The target is an antibiotic biosynthesis monooxygenase family protein from Streptacidiphilus.

Target sequence: MTAVDSAADAGLVRVLLRMEVRPGTEADFEQTWLEIGRRIAEQPANLGQQLVRSTTDPHVYFVVTDWADETSFRTFELSAPHQENRAALNRFRVAGEMTVTRLVHRLEVAS

Starting nanobody, numbered sequentially along the chain: EVKLVESGGGLVQPGGSLRLSCAASGSTSDIVSYGWYRQTPGKQRDLVADINIFGSKNYGDSVKGRFTISRDNTKNTVYLQMNSLKPEDTAVYYCYGDSKSWRIYWGQGTQVTVSS

Modelled complex:
């Protein structure tokens, strides 16, 4: 199987958000994140979302969200509805750090 | 960077009132919400109240109706008015600021003791 570079995604913005979650609240955090994510998916510029969990530190999660462009992400980021989303997640979060990136290469395995 | 300094803690009788202040300095335009947590020995920090840049407020269940969070943008200060204080409110109260980058800034804490 050969990996294929998808240059058609040029300009795609990927937001990487590390969250450390209060021990004992992981299941409630995951459910709350999923409910919020379904609402965010209604944004036209949102291209997808993933919640992943560290295999070495079970209280650490990463949220990966993809956006068509940085302007659309930044407008959403500062919106009143998203501040409510943040408040809902803050009950579980003890630490966090966000990095905004641009997709440079994506290698996909052809079948 | 953001620095948070709490004041207003102390000893108070049951049924009394206190007003906590949290003065913010530095890159305060990066902050999207402020709030208060409290902690008793051996327990995790519990949410007391928060307020976002749009003025939306949340309260912990045990303090609803007794505590009020407010913000004075001209002084970069967040307040917690605590009324009808109970011995169960005894704790270290921490101010926090949540930033655009999702980093949390914490104050050093101020002790509130409710005792006769």
């Amino acid at each position: 199987m050969t990996a294929v570079d998808s240059a058609a995604d040029a300009g795609l913005v990927r937001v990487l958000l590390r969250m450390e979650v209060r021990p004992g609240t992981e299941a409630d955090f995951e459910q709350t994140w999923l409910e919020i994510g379904r609402r965010i998916a209604e944004q036209p510029a949102n291209l997808g979302q993933q919640l992943v969990r560290s295999t070495t530190d079970p209280h650490v999660y990463f949220v990966v969200t993809d956006w068509a462009d940085e302007t659309s992400f930044r407008t959403f980021e500062l919106s009143a509805p998203h501040q409510e989303n943040r408040a809902a997640l803050n009950r579980f979060r003890v630490a966090g750090e966000m990095t905004v990136t641009r997709l440079v290469h994506r290698l996909e395995v052809a079948s | 960077e953001v620095k948070l300094v709490e004041s207003g803690g102390g000893l108070v009788q049951p049924g009394g009132s206190l007003r906590l202040s949290c003065a913010a300095s530095g890159s305060t335009s990066d902050i999207v919400s402020y709030g208060w947590y409290r902690q008793t020995p051996g327990k995790q920090r519990d949410l007391v109240a928060d307020i976002n840049i749009f003025g939306s407020k949340n309260y912990g269940d045990s303090v609803k109706g007794r505590f009020t969070i407010s913000r004075d943008n001209t002084k970069n200060t967040v307040y917690l008015q605590m009324n009808s204080l109970k011995p169960e409110d005894t704790a270290v109260y921490y101010c926090y600021g949540d930033s655009k980058s999702w980093r949390i800034y914490w104050g050093q804490g101020t002790q509130v003791t409710v005792s006769s």

Every structure and outcome here is a computer prediction, not a laboratory measurement.

With phenylalanine in place of the nanobody's Tyr96 and glycine in place of its Ser101, do we lose predicted affinity? No, it holds, and the starting design remains the current lead. In CDR3, Tyr96 only grazes target Asn90, so little is lost when phenylalanine makes no lasting contact. Position 101 hydrogen-bonds to target Met98 backbone to backbone, which glycine does too.

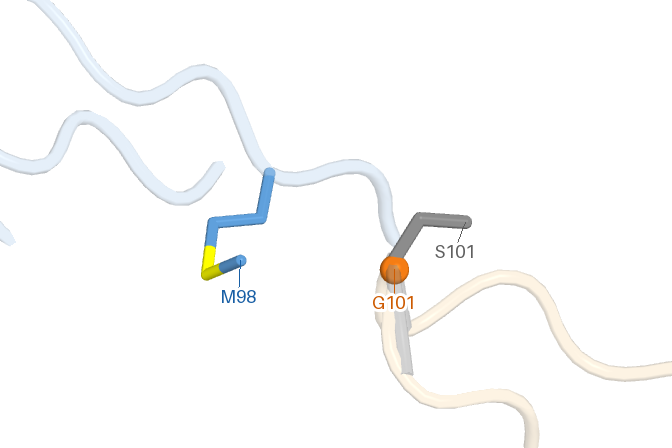
Glycine in place of Ser101 near target Met98, with the old side chain gray, the new one orange and the target blue. Each close-up shows one of several predicted models, with close polar atoms joined by dashes; the text counts only contacts that most of the models share.

Is a variant with tyrosine in place of Asn52 and asparagine in place of Asp98 predicted to bind worse than the current lead? Yes, far worse. In CDR2, position 52 shifts from target Gln83 to Ala87. In CDR3, Asp98 forms salt bridges with target Arg86 and Arg93, whereas neutral asparagine offers only hydrogen bonds. The lost charge is a plausible cause, though either substitution could contribute.

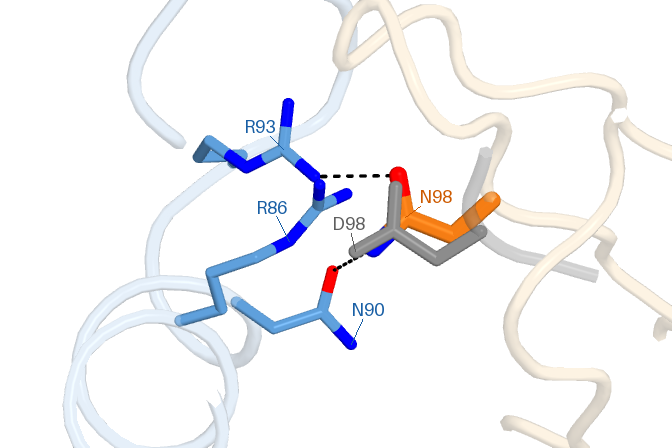
Asparagine in place of Asp98, with target Arg86, Asn90 and Arg93.

Put methionine in place of Ile53 and tyrosine in place of Phe54: does this variant or the current lead bind more strongly in the model? The variant does, and becomes the current lead. Flexible methionine reaches target Gln83, where isoleucine had no lasting contact. Tyrosine keeps the ring against target Ser79, Ala80 and Gln83 and adds a hydrogen bond to the backbone of Leu78. Both CDR2 substitutions may help.

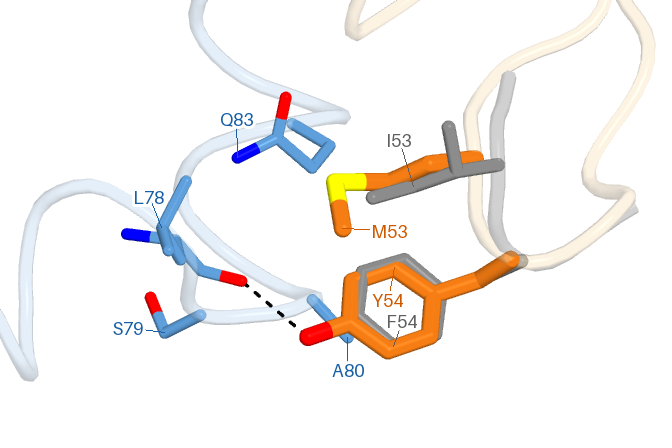
Methionine in place of Ile53 and tyrosine in place of Phe54, with target Leu78, Ser79, Ala80 and Gln83.

Does tyrosine in place of Asp98, with phenylalanine in place of Ile104, cost predicted affinity? Yes, it falls, and neither is kept. Tyrosine rests against target Arg86 and Asn90 but cannot form salt bridges. In CDR3, phenylalanine stays beside target Arg93 and trades Val94 for Ala95. Aromatic bulk seems a poor replacement for charge pairing.

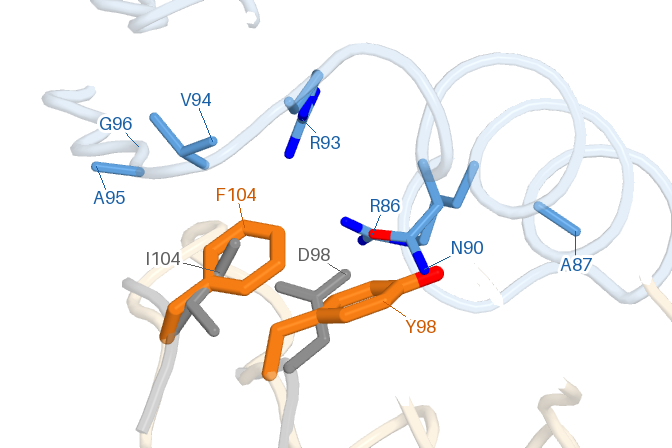
Tyrosine in place of Asp98 and phenylalanine in place of Ile104, with target residues including Arg86, Asn90 and Arg93.

With glutamine in place of Asp50 and threonine in place of Ile104, is predicted binding worse? No, it is comparable, and the current lead stays. In CDR2, glutamine hydrogen-bonds to target Asn90 and the backbone of Ala87, which aspartate only skims. Threonine exchanges packing against target Arg93 and Val94 for a hydrogen bond to Arg93. Gains and losses may cancel.

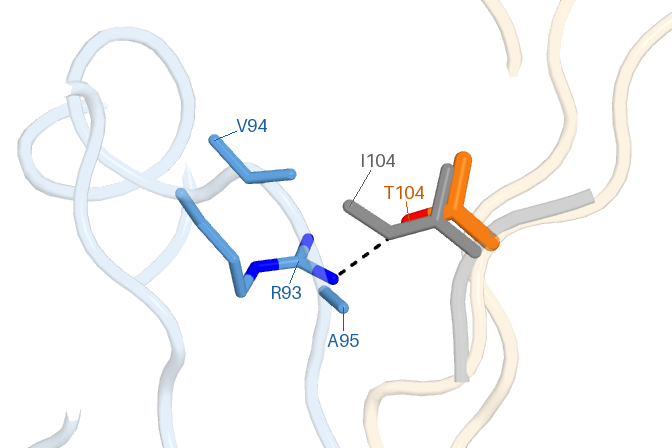
Threonine in place of Ile104, with target Arg93, Val94 and Ala95.

Which is predicted to bind more strongly, the current lead or a variant with glutamine in place of Tyr96 and alanine in place of Ser99? Neither: they look equivalent, so the lead stands. Glutamine gains a hydrogen bond to target Asn90, while the nanobody loses others to target Arg22 and Glu84. Position 99 holds target Arg86 through its own backbone, so the serine hydroxyl appears dispensable.

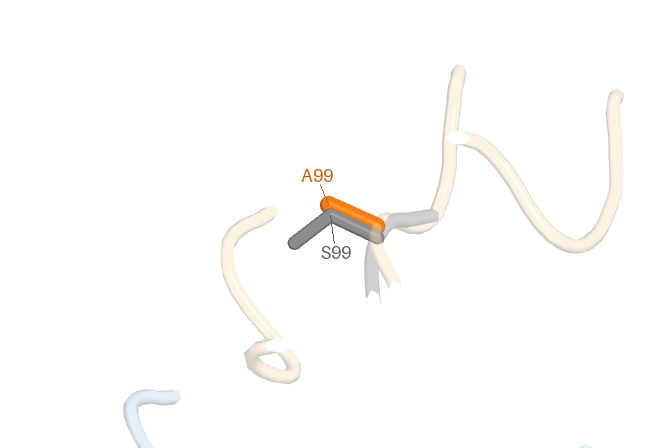
Alanine in place of Ser99, with no target residue close enough to draw.

If we put tyrosine in place of Met53 and glutamine in place of Trp102, do we lose predicted affinity? Yes, it drops steeply. Tyrosine loses the contact with target Gln83. Trp102, in CDR3, nestles among target Leu17, Met19, Arg86, Leu89, Arg93, Gly96 and Met98. Smaller, polar glutamine no longer reaches Met19 or Leu89, which probably leaves a hydrophobic pocket underfilled, though the substitutions are not tested separately.

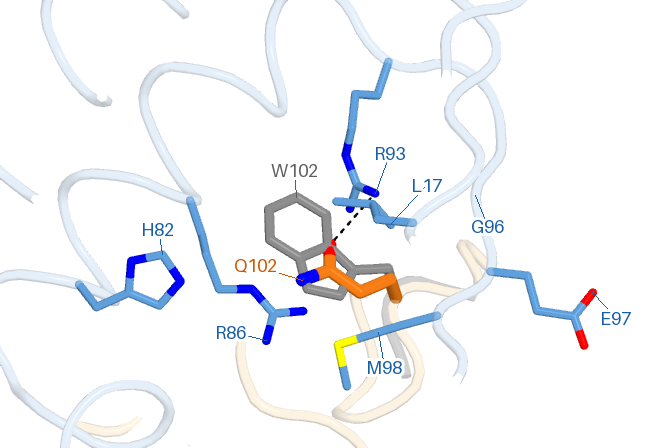
Glutamine in place of Trp102, with target residues including Leu17, Arg93 and Met98.

Is a variant with arginine in place of Ser56 and glycine in place of Lys100 expected to bind worse? Yes, and it is set aside. In CDR2, arginine turns a hydrogen bond with target Glu84 into a salt bridge, but Asn52 loses its own bond to that glutamate. In CDR3, glycine keeps the backbone bond to target Arg86 but gives up lysine's packing against Leu78. These losses may outweigh the new charge pair.

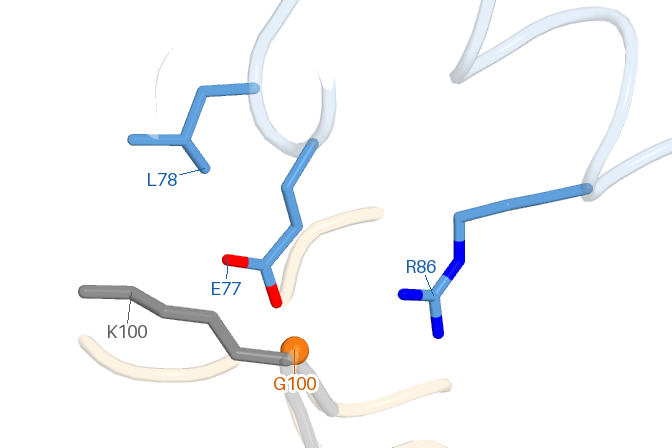
Glycine in place of Lys100, with target Glu77, Leu78 and Arg86.

Rank arginine in place of Lys100, plus methionine in place of Ile104, against the current lead: which has the stronger predicted binding? The variant, which takes over as the current lead. Arginine retains lysine's contacts and adds a salt bridge to target Glu77, despite approaching the like-charged Arg74. Methionine lies against target Asn90 and Val94, and the nanobody's framework Trp106 now engages Val94 too. The credit cannot be divided between the substitutions.

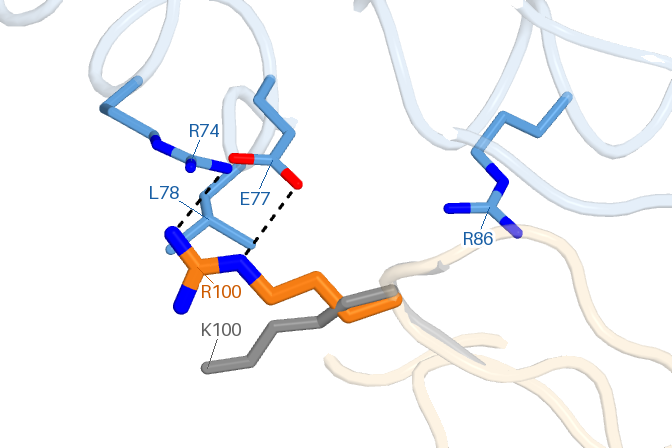
Arginine in place of Lys100, with target Arg74, Glu77, Leu78 and Arg86.

Do we lose predicted affinity with isoleucine in place of both Asn52 and Arg100? Yes, so the current lead stays. The isoleucines still touch target Gln83 and Glu84, and Glu77 and Leu78, respectively. However, the hydrogen bond to Glu84 and the salt bridge to Glu77 disappear, suggesting that these glutamates prefer polar partners.

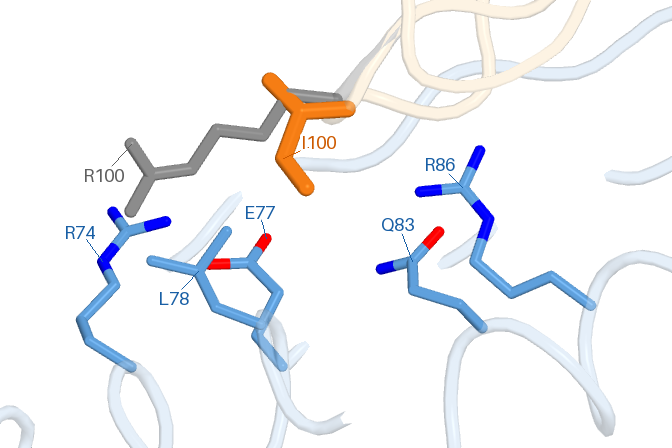
Isoleucine in place of Arg100, with target residues including Glu77 and Leu78.

With phenylalanine in place of Tyr96 and glutamate in place of Asp98, is the variant a worse binder in the model? Yes, and it is dropped. Phenylalanine again loses only a glancing contact, and glutamate preserves the links to target Arg86, Asn90 and Arg93, so the direct contacts do not explain the result. The longer acid may nudge CDR3, since Trp102 loses a backbone bond to target Gly96.

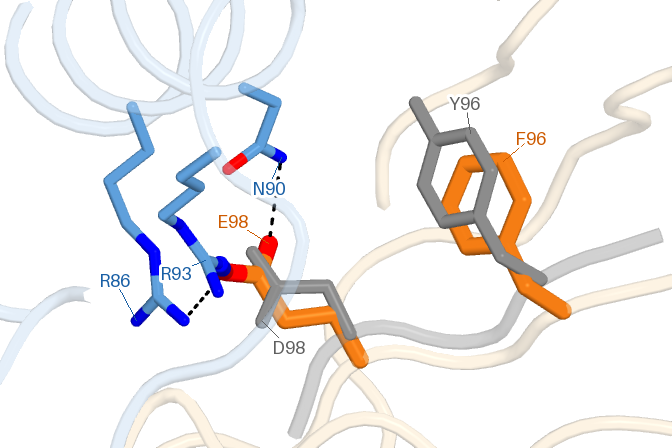
Glutamate in place of Asp98 and phenylalanine in place of Tyr96, with target Arg86, Asn90 and Arg93.

Which binds more strongly in the prediction, the current lead or a variant with glutamate in place of Tyr54 and aspartate in place of Arg100? The current lead. Glutamate loses the ring's hold on target Leu78, Ala80 and Gln83, and neighbouring CDR2 contacts go too. Aspartate only brushes the target and may be repelled by its Glu77.

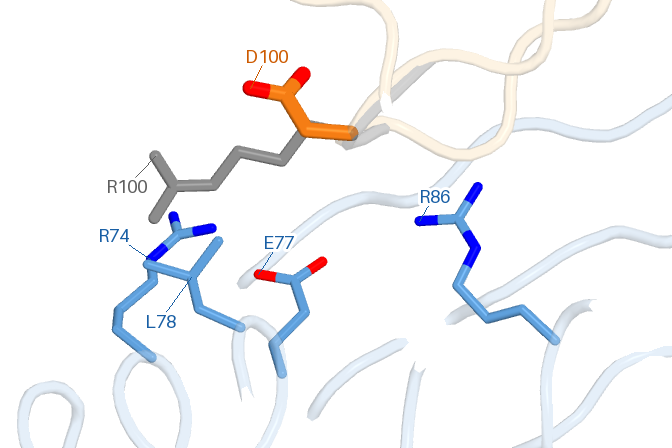
Aspartate in place of Arg100, with target Arg74, Glu77, Leu78 and Arg86.

Does predicted affinity fall with isoleucine in place of Tyr59 and glycine in place of Arg100? Yes, and the current lead is retained. Tyr59, in CDR2, has only a faint contact with target Arg91 to lose. Glycine forfeits the Glu77 salt bridge and Leu78 packing on the target, which seems the greater cost.

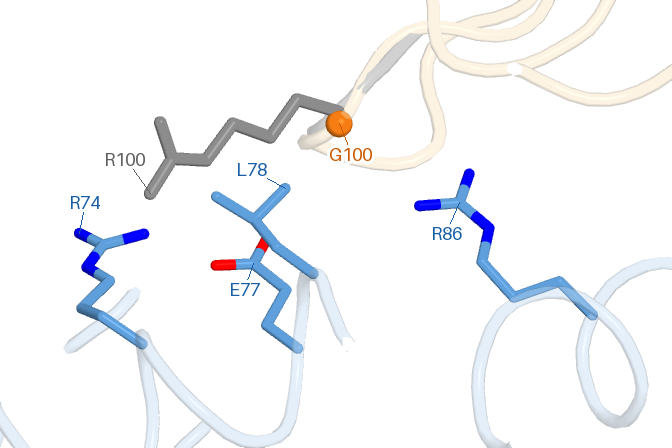
Glycine in place of Arg100, with target Arg74, Glu77, Leu78 and Arg86.

Is glycine in place of Asn52, with isoleucine in place of Tyr59, worse for predicted binding? Yes, and neither is adopted. Both positions fall out of regular contact. Asn52's hold on target Gln83 and Glu84 goes, as does Ser56's hydrogen bond to Glu84, hinting that the asparagine helps seat CDR2.

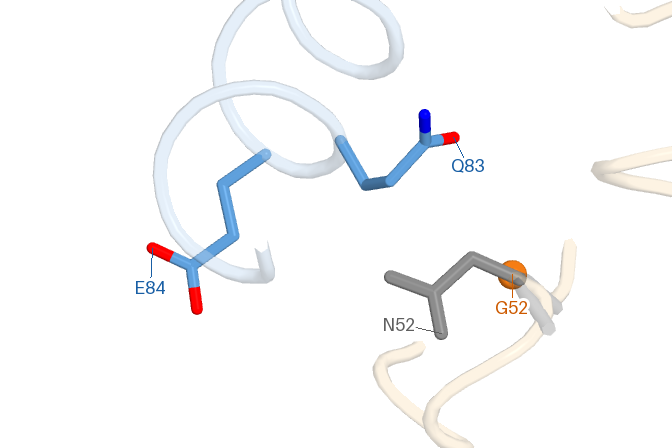
Glycine in place of Asn52, with target Gln83 and Glu84.

Set glutamate in place of Asp98, plus valine in place of Arg100, against the current lead: which is expected to bind more strongly? The current lead. Glutamate keeps its salt bridges but here misses the hydrogen bond to target Asn90. Short, uncharged valine touches target Glu77 without pairing with it and no longer reaches Leu78. Either could weaken the fit.

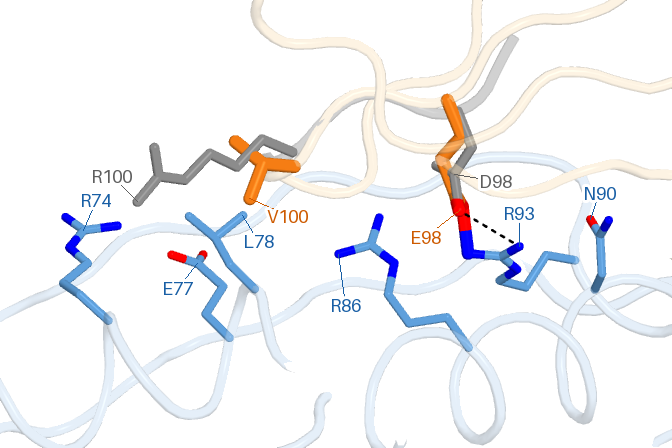
Glutamate in place of Asp98 and valine in place of Arg100, with target residues including Glu77, Arg86 and Asn90.

If we put isoleucine in place of Tyr54 and proline in place of Asp98, do we lose predicted affinity? Yes, a great deal. Isoleucine makes no lasting contact, and the nanobody's Asn52 and Met53 also release target Gln83. Proline has no charge to offer target Arg86 and Arg93, so both CDR2 and CDR3 appear to lose an anchor.

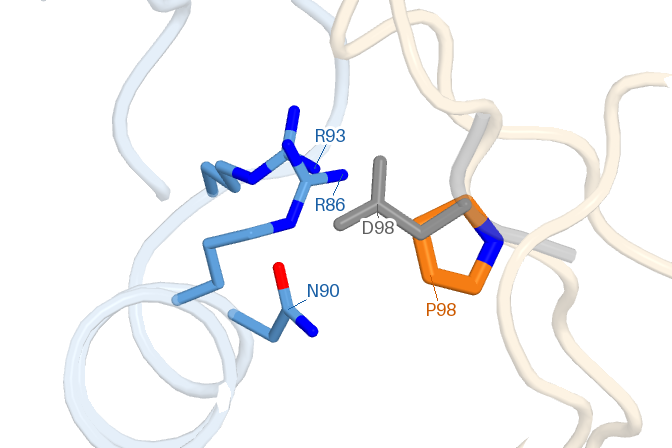
Proline in place of Asp98, with target Arg86, Asn90 and Arg93.

The best design overall carries methionine in place of Ile53, tyrosine in place of Phe54, arginine in place of Lys100 and methionine in place of Ile104. It is predicted to bind far better than the starting nanobody, with a confidently modelled interface.

Final sequence: EVKLVESGGGLVQPGGSLRLSCAASGSTSDIVSYGWYRQTPGKQRDLVADINMYGSKNYGDSVKGRFTISRDNTKNTVYLQMNSLKPEDTAVYYCYGDSRSWRMYWGQGTQVTVSS

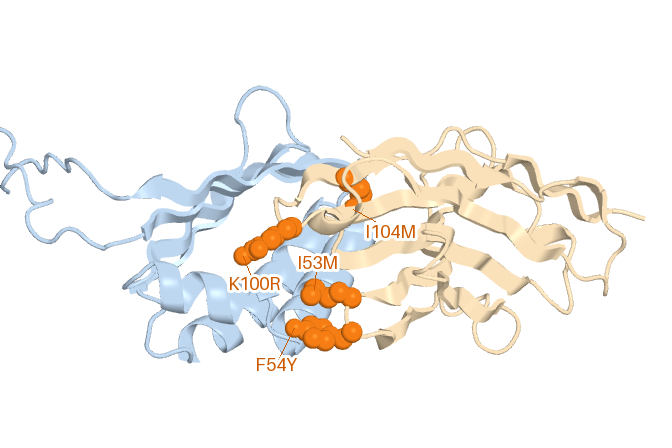
The whole final complex, with the target pale blue, the nanobody pale orange and the substituted side chains as orange spheres.

Because substitutions come in pairs, each positional preference is an inference. In CDR3, the predictions favor tryptophan at 102 to fill the target's Leu17, Met19 and Leu89 pocket, aspartate at 98 to pair with target Arg86 and Arg93, and arginine at 100 to reach target Glu77 and Leu78. Methionine suits 104, beside target Val94, while 99 and 101 bind through their backbones and tolerate smaller side chains. In CDR2, the predictions favor asparagine at 52 for target Glu84, methionine at 53 against target Gln83, and tyrosine at 54 to cover target Ala80 and hydrogen-bond to the Leu78 backbone.

They argue against removing the charge at 98 or even lengthening its side chain, placing an acidic or uncharged residue at 100, losing the ring at 54 or 102, and giving up the small polar side chain at 52.